Interface edits in a nanobody against a bacterial oxidoreductase

The starting design was a nanobody modelled against a bacterial NAD(P)H-dependent oxidoreductase, where it sat across a surface loop and the neighbouring helices. All structures and binding effects here are model predictions, and experiments might show something different. Residues are numbered sequentially along each chain, not by an antibody scheme.

Target sequence: MKVLVLVGSMRTGSLNRQLAAIAAGMAERAGATVVRADPRAIALPLYDGDVEAAGGLPPAALALAAQIEACDGLLIASPEYNYSVPGVLKNAIDWVSRAKPSPLRGKRALLLSASPSLVGGNRGLWALRMPLEALGVHVFPDMFSLASAHAVLADGALADAALATRLEELIGRWIGEGRRLTTSA

Starting nanobody: QVQLVESGGGLVQAGGSLRLSCAASERISSTYAMGWFRQAPGKEREFVAAIIGSRGFTDYADSVKGRFTISRDNNKNTISLQMNSLKPEDTAVYYCAASPLGYLTTNEEKYDHWGQGTQVTVSS

Computed backbone of the complex, before any changes:
């Protein structure tokens, strides 16, 4: 299974960048081939239908669409902004959805979030499911919300063995499902 | 490949102290999980202590909490295990282990690199 790891934040040192790096390593150990998107891969101009009509997709949007197309699955670590999807991530989805043929349709996704809050970004992940599923992405039913993440993420490491085990088992189930689906086709 | 060498084992009376050291052949990043495991004769190898991160986040087996302290030194190529209030049941071969996991774990199966072990014997 080839997996693109995507972070819904461009900020250096973000909790979700750290979570994504840990999850990428777990996915590799579970047998996935992992590609990490540049954190600035979602640094796209605001979607505007007049811009698209005049010049098509920006080069950065085409590059992101190509990365998504080349993979079987998306491992997305996203913050929750205002109970919802970050604007920068939603905007990237809006542009990528314009690519033809769709790079998103038929892809599998696993959603993760880290937050200082007690809910760990969970509401943002529920909000993210809707556009992805509407665009034909198979979003894994289980998600991971890392609450109080500032207490357990430091210097790129997850410092809680029980949480690490839960995340690793989740990723293993997701990767395992992907292998079964590809071998039965 | 990372190679690990333990030192500091030996014979000590119950109630005494020992300090084990584990030297790595190359610089170990803050994302490496590092730990100590032990195996008594006729028993399965068991978790003792683990450490991760530059701030030194740690975990311990219940049987050693409050008596043992795992730490990293300033150059980060060495980890240590300070063992105080030693008991005869602490007698075992102690192994240093490391893996570039990015997370703390007590599960020996996750550790890729192992030292040869150092004997600790605690007499009554």
């Amino acid at each position: 299974m080839k997996v693109l790891v995507l972070v819904g934040s461009m900020r250096t040192g973000s909790l979700n960048r750290q979570l994504a790096a840990i999850a990428a390593g777990m996915a590799e150990r579970a047998g996935a081939t992992v590609v990490r998107a540049d954190p600035r891969a979602i640094a796209l101009p605001l979607y505007d239908g007049d811009v698209e009509a005049a010049g098509g997709l920006p080069p950065a949007a085409l590059a992101l669409a190509a990365q998504i197309e080349a993979c079987d699955g998306l491992l997305i670590a996203s913050p929750e902004y205002n109970y919802s999807v970050p604007g920068v991530l939603k905007n990237a989805i809006d542009w990528v959805s314009r690519a033809k043929p769709s790079p998103l349709r038929g892809k599998r996704a696993l959603l993760l979030s880290a937050s200082p809050s007690l809910v760990g970004g969970n509401r943002g992940l529920w909000a993210l499911r809707m556009p992805l599923e509407a665009l034909g992405v198979h979003v894994f039913p289980d998600m991971f919300s890392l609450a109080s993440a500032h207490a357990v993420l430091a210097d790129g490491a997850l410092a809680d063995a029980a949480l690490a085990t839960r995340l690793e088992e989740l990723i293993g189930r997701w990767i395992g499902e992907g292998r079964r689906l590809t071998t039965s086709a | 490949q990372v190679q690990l060498v333990e030192s500091g084992g030996g014979l000590v009376q119950a109630g005494g102290s020992l300090r084990l050291s584990c030297a790595a052949s190359e610089r170990i990043s803050s994302t490496y999980a590092m730990g100590w495991f032990r195996q008594a004769p006729g028993k399965e190898r068991e978790f003792v202590a683990a450490i991760i991160g530059s701030r030194g986040f740690t975990d311990y087996a219940d049987s050693v909490k409050g008596r043992f302290t795992i730490s990293r030194d300033n150059n980060k190529n060495t980890i240590s295990l300070q063992m105080n209030s030693l008991k005869p049941e602490d007698t075992a071969v102690y192994y240093c282990a490391a893996s570039p996991l990015g997370y703390l774990t007590t599960n020996e199966e996750k550790y890729d690199h192992w030292g040869q072990g150092t004997q600790v014997t605690v007499s009554s």

In the binder's CDR3, G102 and L104 formed backbone-to-backbone hydrogen bonds with target L158. Binder L104 also rested on target A159, and binder L101 on target R29. Binder Y103 lay against target M26, L158 and A164 and hydrogen-bonded to target E168, which formed a salt bridge with binder K110. In CDR2, I52 covered target A157 and A159, and binder F57 covered target A154 and A159. Binder S54 hydrogen-bonded to target D155, whose backbone was held by S30 of CDR1.

Introducing S30->P and F57->L gave a large predicted decline in binding from the starting design, the initial running best. The variant could not be placed reliably on the target. Proline lacks the hydroxyl to bond with target D155, and leucine offers target A154 and A159 less surface than a ring, so either edit may have contributed.

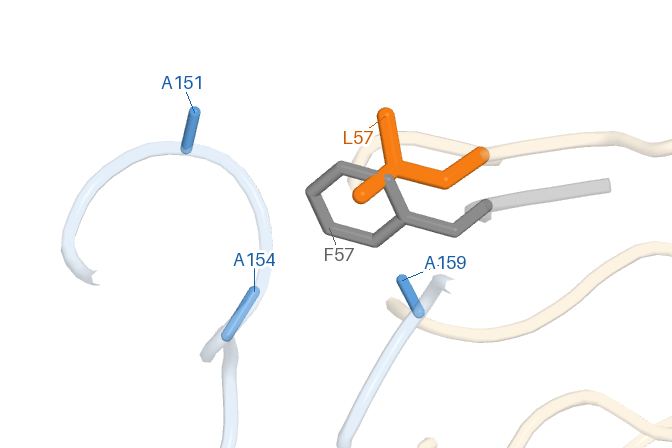
Binder edit F57->L with target A151, A154 and A159, showing the old side chain in gray, the new one in orange and target residues in blue. In every panel, a dashed line is a polar contact in that particular model; the text counts only contacts that most of the models share.

Owing to D59->Q, L104->M and T105->S, the modelled complex weakened. Binder M104 kept the backbone bond to target L158 and extended its packing from target A159 to A161. Binder position 59 still only grazed that alanine, while position 105 lost its faint contact with it. These small shifts did not clearly explain the decline.

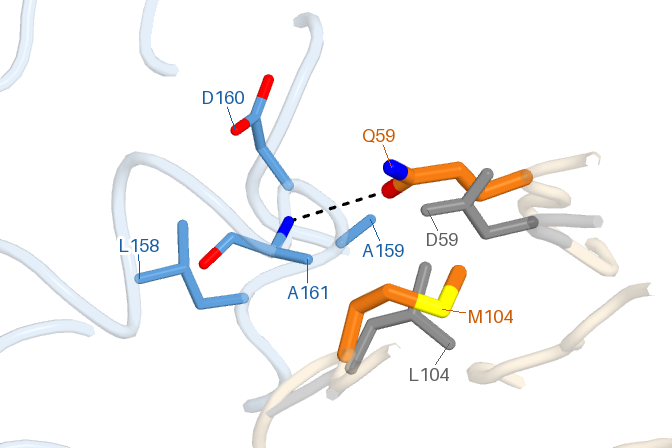
Binder edits L104->M and D59->Q with target L158, A159, D160 and A161.

Computationally, the binder carrying I52->T and L101->M bound far less favorably than the running best. No dependable binding geometry emerged. A smaller, polar threonine may have covered target A157 and A159 poorly, but its effect could not be separated from that of a more flexible methionine beside target R29.

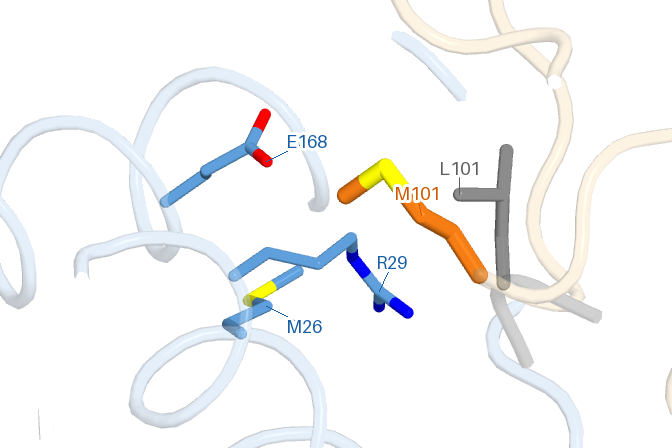
Binder edit L101->M, overlaid on the earlier pose, with target M26, R29 and E168.

Together, T31->Y, R55->L and G102->A pushed predicted binding sharply downward. Binder T31 and R55 had only brushed the loop around target D155, whereas binder G102 had bonded to target L158. Added bulk at binder position 31 or 102 may have crowded the loop, although the variant's placement was too uncertain to tell.

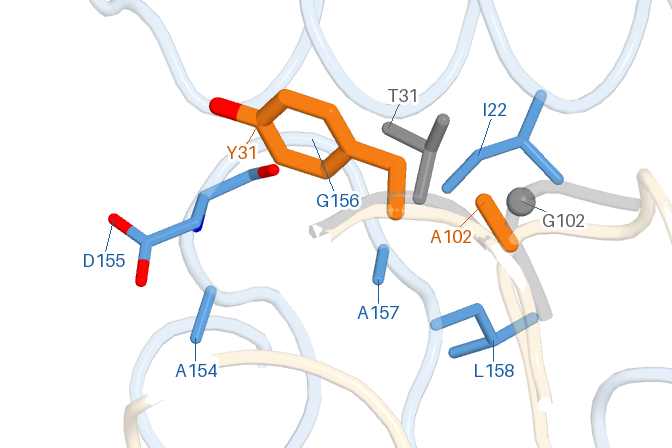
Binder edits T31->Y and G102->A, overlaid on the earlier pose, with target I22 and A154 through L158.

For S54->K, F57->Y and L104->F, computed binding was much lower, and the starting design remained the running best. The edits removed the serine that bonded to target D155 and enlarged side chains that had rested on target A159. Lost bonding or crowding was plausible, but no trustworthy pose was available to distinguish them.

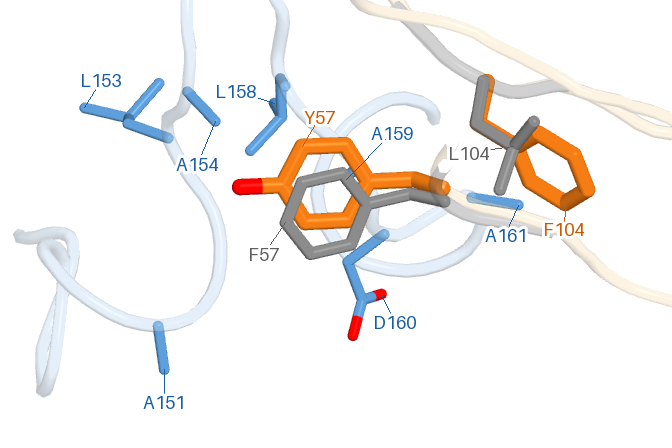
Binder edits L104->F and F57->Y, overlaid on the earlier pose, with target residues including A154, A159 and A161.

The predicted effect of Y103->F and N107->R was improved target engagement, and both edits were carried forward. Binder F103 gave up the hydrogen bond to target E168 but kept its ring against target M26, L158 and A164. Binder position 107, previously without a lasting contact, now formed a salt bridge with target E168. The charge pair may have more than repaid the lost bond, though neither edit was tested alone.

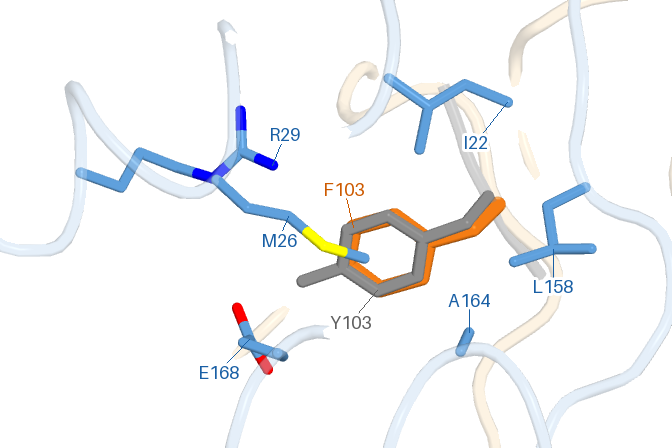
Binder edit Y103->F with target I22, M26, R29, L158, A164 and E168.

Introducing L104->N and T105->I into this new running best produced a steep fall in predicted binding, with no well-defined pose. Binder L104 had lain against target A159 and A161, while binder T105 had only skimmed the latter. Polar asparagine probably suited these methyl groups poorly, although the isoleucine could also have mattered.

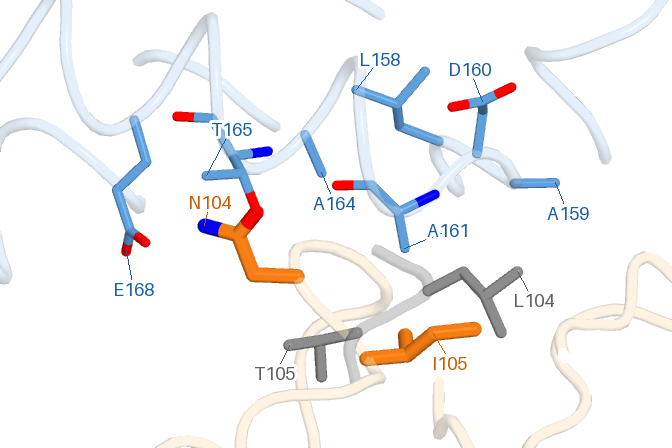
Binder edits L104->N and T105->I, overlaid on the earlier pose, with target residues including L158, A159 and A161.

With T31->I, F57->Y and F103->D, the modelled complex weakened greatly, and its arrangement became uncertain. Aspartate replaced the ring that had covered target M26, L158 and A164, and would have put negative charge near target E168. That was a likely cost, but the accompanying edits along the target loop could not be excluded.

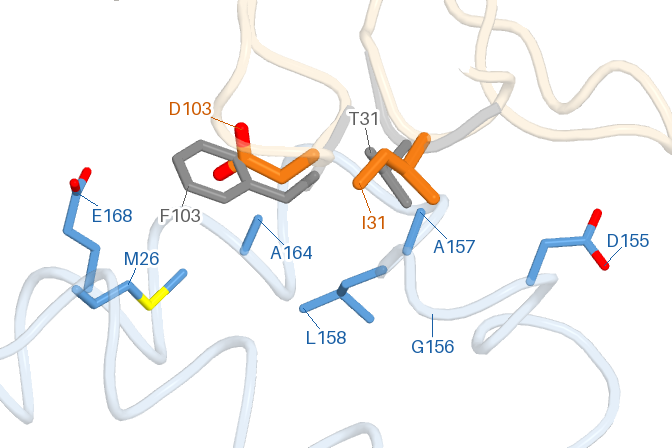
Binder edits F103->D and T31->I, overlaid on the earlier pose, with target M26, D155 through L158, A164 and E168.

Computationally, the binder carrying S30->D, A33->S and G102->S bound more favorably than the running best and replaced it. Binder S102 preserved the backbone bond to target L158, and binder S33, like the alanine before it, made no persistent contact. Binder S30 had by then been only marginally in contact with target D155, whereas D30 packed against it despite their like charges. Binder S54 also gained a backbone hydrogen bond to that aspartate. A closer fit may have outweighed the repulsion, but no single edit could be credited.

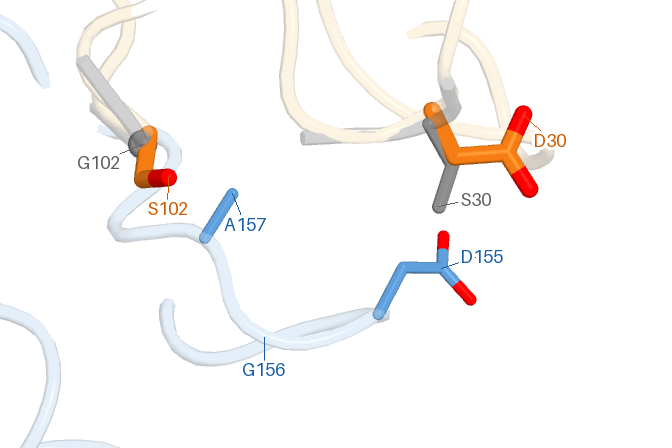
Binder edits G102->S and S30->D with target D155, G156 and A157.

In combination, T31->Y, L101->I and T106->Y drove expected binding far downward. The binder's threonines had been at the fringe of contact, T31 by target D155 through A157 and T106 by target A161. Tyrosines may have been too large there, or isoleucine may have fitted target R29 less well than leucine. The new contacts could not be established.

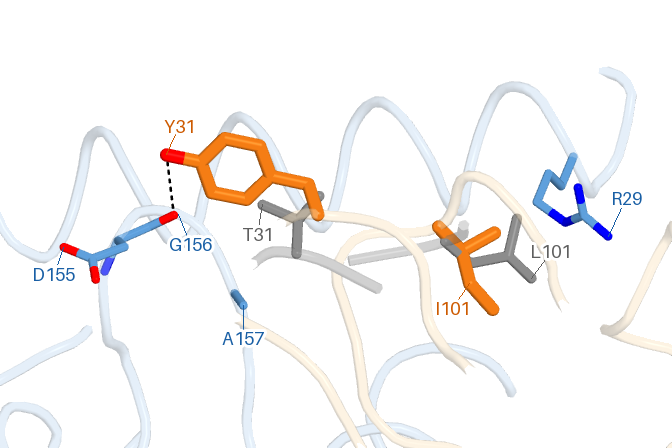
Binder edits T31->Y and L101->I with target R29, D155, G156 and A157.

For F57->E, L101->I and L104->F, predicted binding was far lower, and no credible pose was found. All the replaced residues had supplied packing, against target A154, A159 or R29. Burying glutamate against alanines would be costly, though the altered shapes at binder positions 101 and 104 offered other explanations.

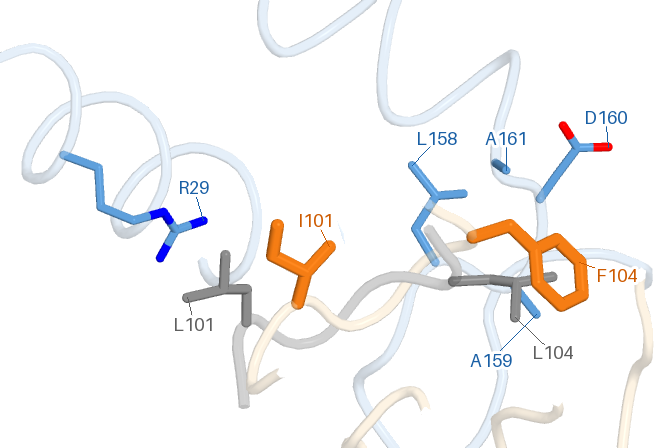
Binder edits L104->F and L101->I, overlaid on the earlier pose, with target R29 and L158 through A161.

The computed effect of S54->K and R55->K was reduced engagement relative to the running best. Binder K54 leaned on target D155 without the hydrogen bonds that serine had made, and binder K55 lost arginine's glancing contact there. Binder T31 gained packing on target A157. Positive charge near the aspartate appeared to be a poor substitute for hydrogen bonding.

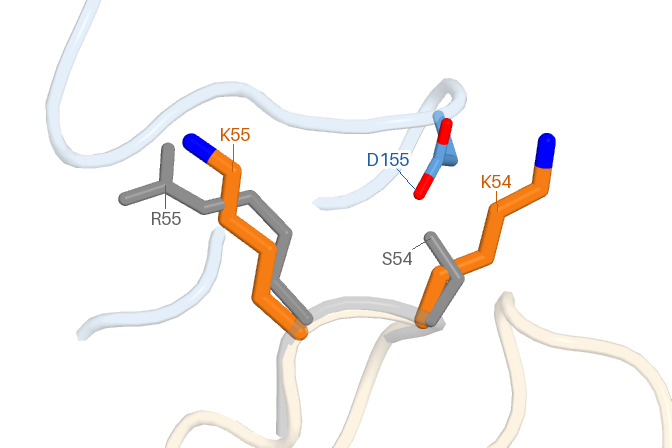
Binder edits S54->K and R55->K with target D155.

Introducing S54->K with E108->R gave a decline in predicted binding. Binder K54 again traded hydrogen bonds for packing on target D155, and binder T31 again settled on target A157. Binder position 108 made no stable contact before or after, which pointed to the loss of serine as the likelier cause.

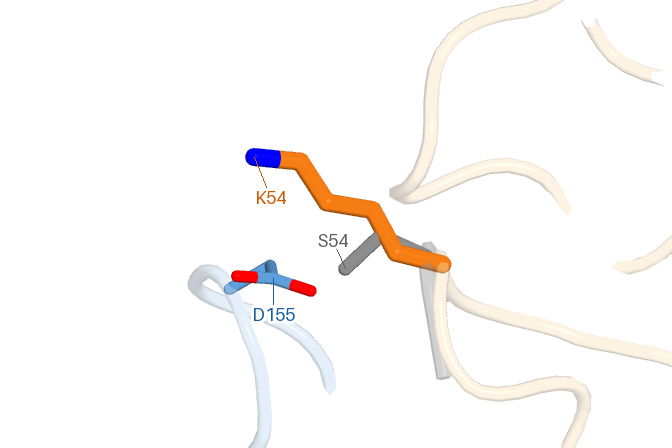
Binder edit S54->K with target D155.

Owing to D30->S, S54->K and R107->K, the modelled complex weakened. Binder S30 and K54 scarcely reached target D155, although binder T31 gained packing on target A157. Binder R107 had rested on target T165 and paired with target E168, whereas lysine only grazed the threonine and formed no salt bridge. Arginine's reach may have mattered, but the losses at target D155 confounded the comparison.

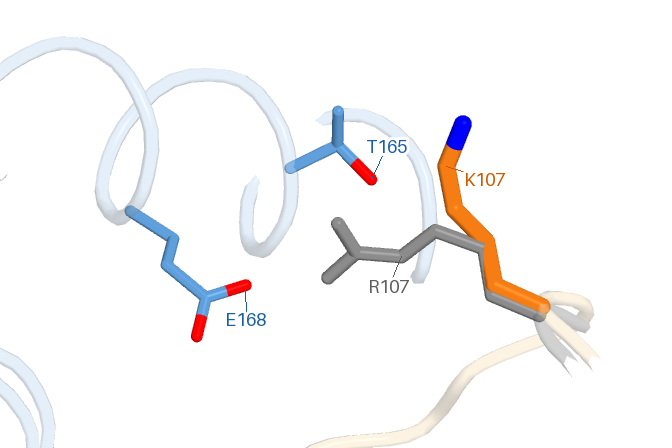
Binder edit R107->K with target T165 and E168.

Computationally, the binder carrying F57->Q, L104->F and T106->G bound much less favorably than the running best and lacked a reliable pose. Glutamine may have matched target A154 and A159 poorly, and phenylalanine may have crowded the latter. Glycine, replacing a threonine in slight contact with target A161, could also have loosened CDR3.

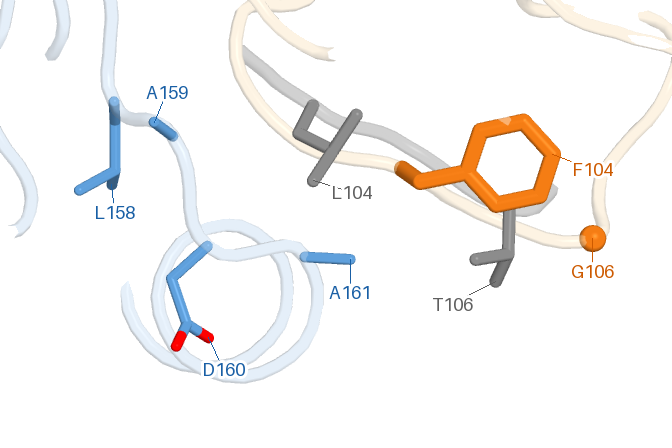
Binder edits L104->F and T106->G, overlaid on the earlier pose, with target L158 through A161.

The best design overall carried S30->D, A33->S, G102->S, Y103->F and N107->R. Its predicted binding was far better than that of the starting design, and its interface was modelled with moderate confidence.

Final nanobody: QVQLVESGGGLVQAGGSLRLSCAASERISDTYSMGWFRQAPGKEREFVAAIIGSRGFTDYADSVKGRFTISRDNNKNTISLQMNSLKPEDTAVYYCAASPLSFLTTREEKYDHWGQGTQVTVSS

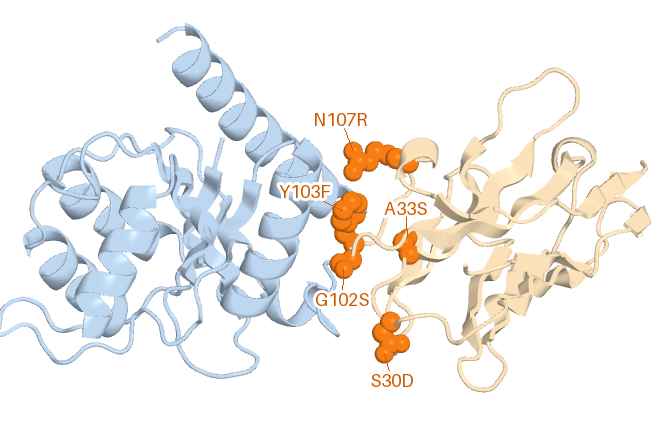
The final complex, with the target in pale blue, the binder in pale orange and side chains that differ from the start as orange spheres.

The predictions favored a binder that held the backbone of target L158 through positions 102 and 104 and surrounded it with nonpolar packing. Binder I52, F57 and L104 covered the target loop's alanines, binder F103 lay on target M26, L158 and A164, and binder L101 met target R29. At the acidic edges, they favored a small hydrogen-bonding serine at binder position 54 for target D155, and long, positive R107 and K110 for target E168. Binder D30, S33 and S102 were supported only as a set. The predictions argued against lysine at binder position 54, polar replacements at 52, 57, 103 or 104, and bulkier residues at 31 or 104. Every variant that changed binder F57, L101 or L104 fared worse, although edits always came in groups, so each individual preference remained an inference.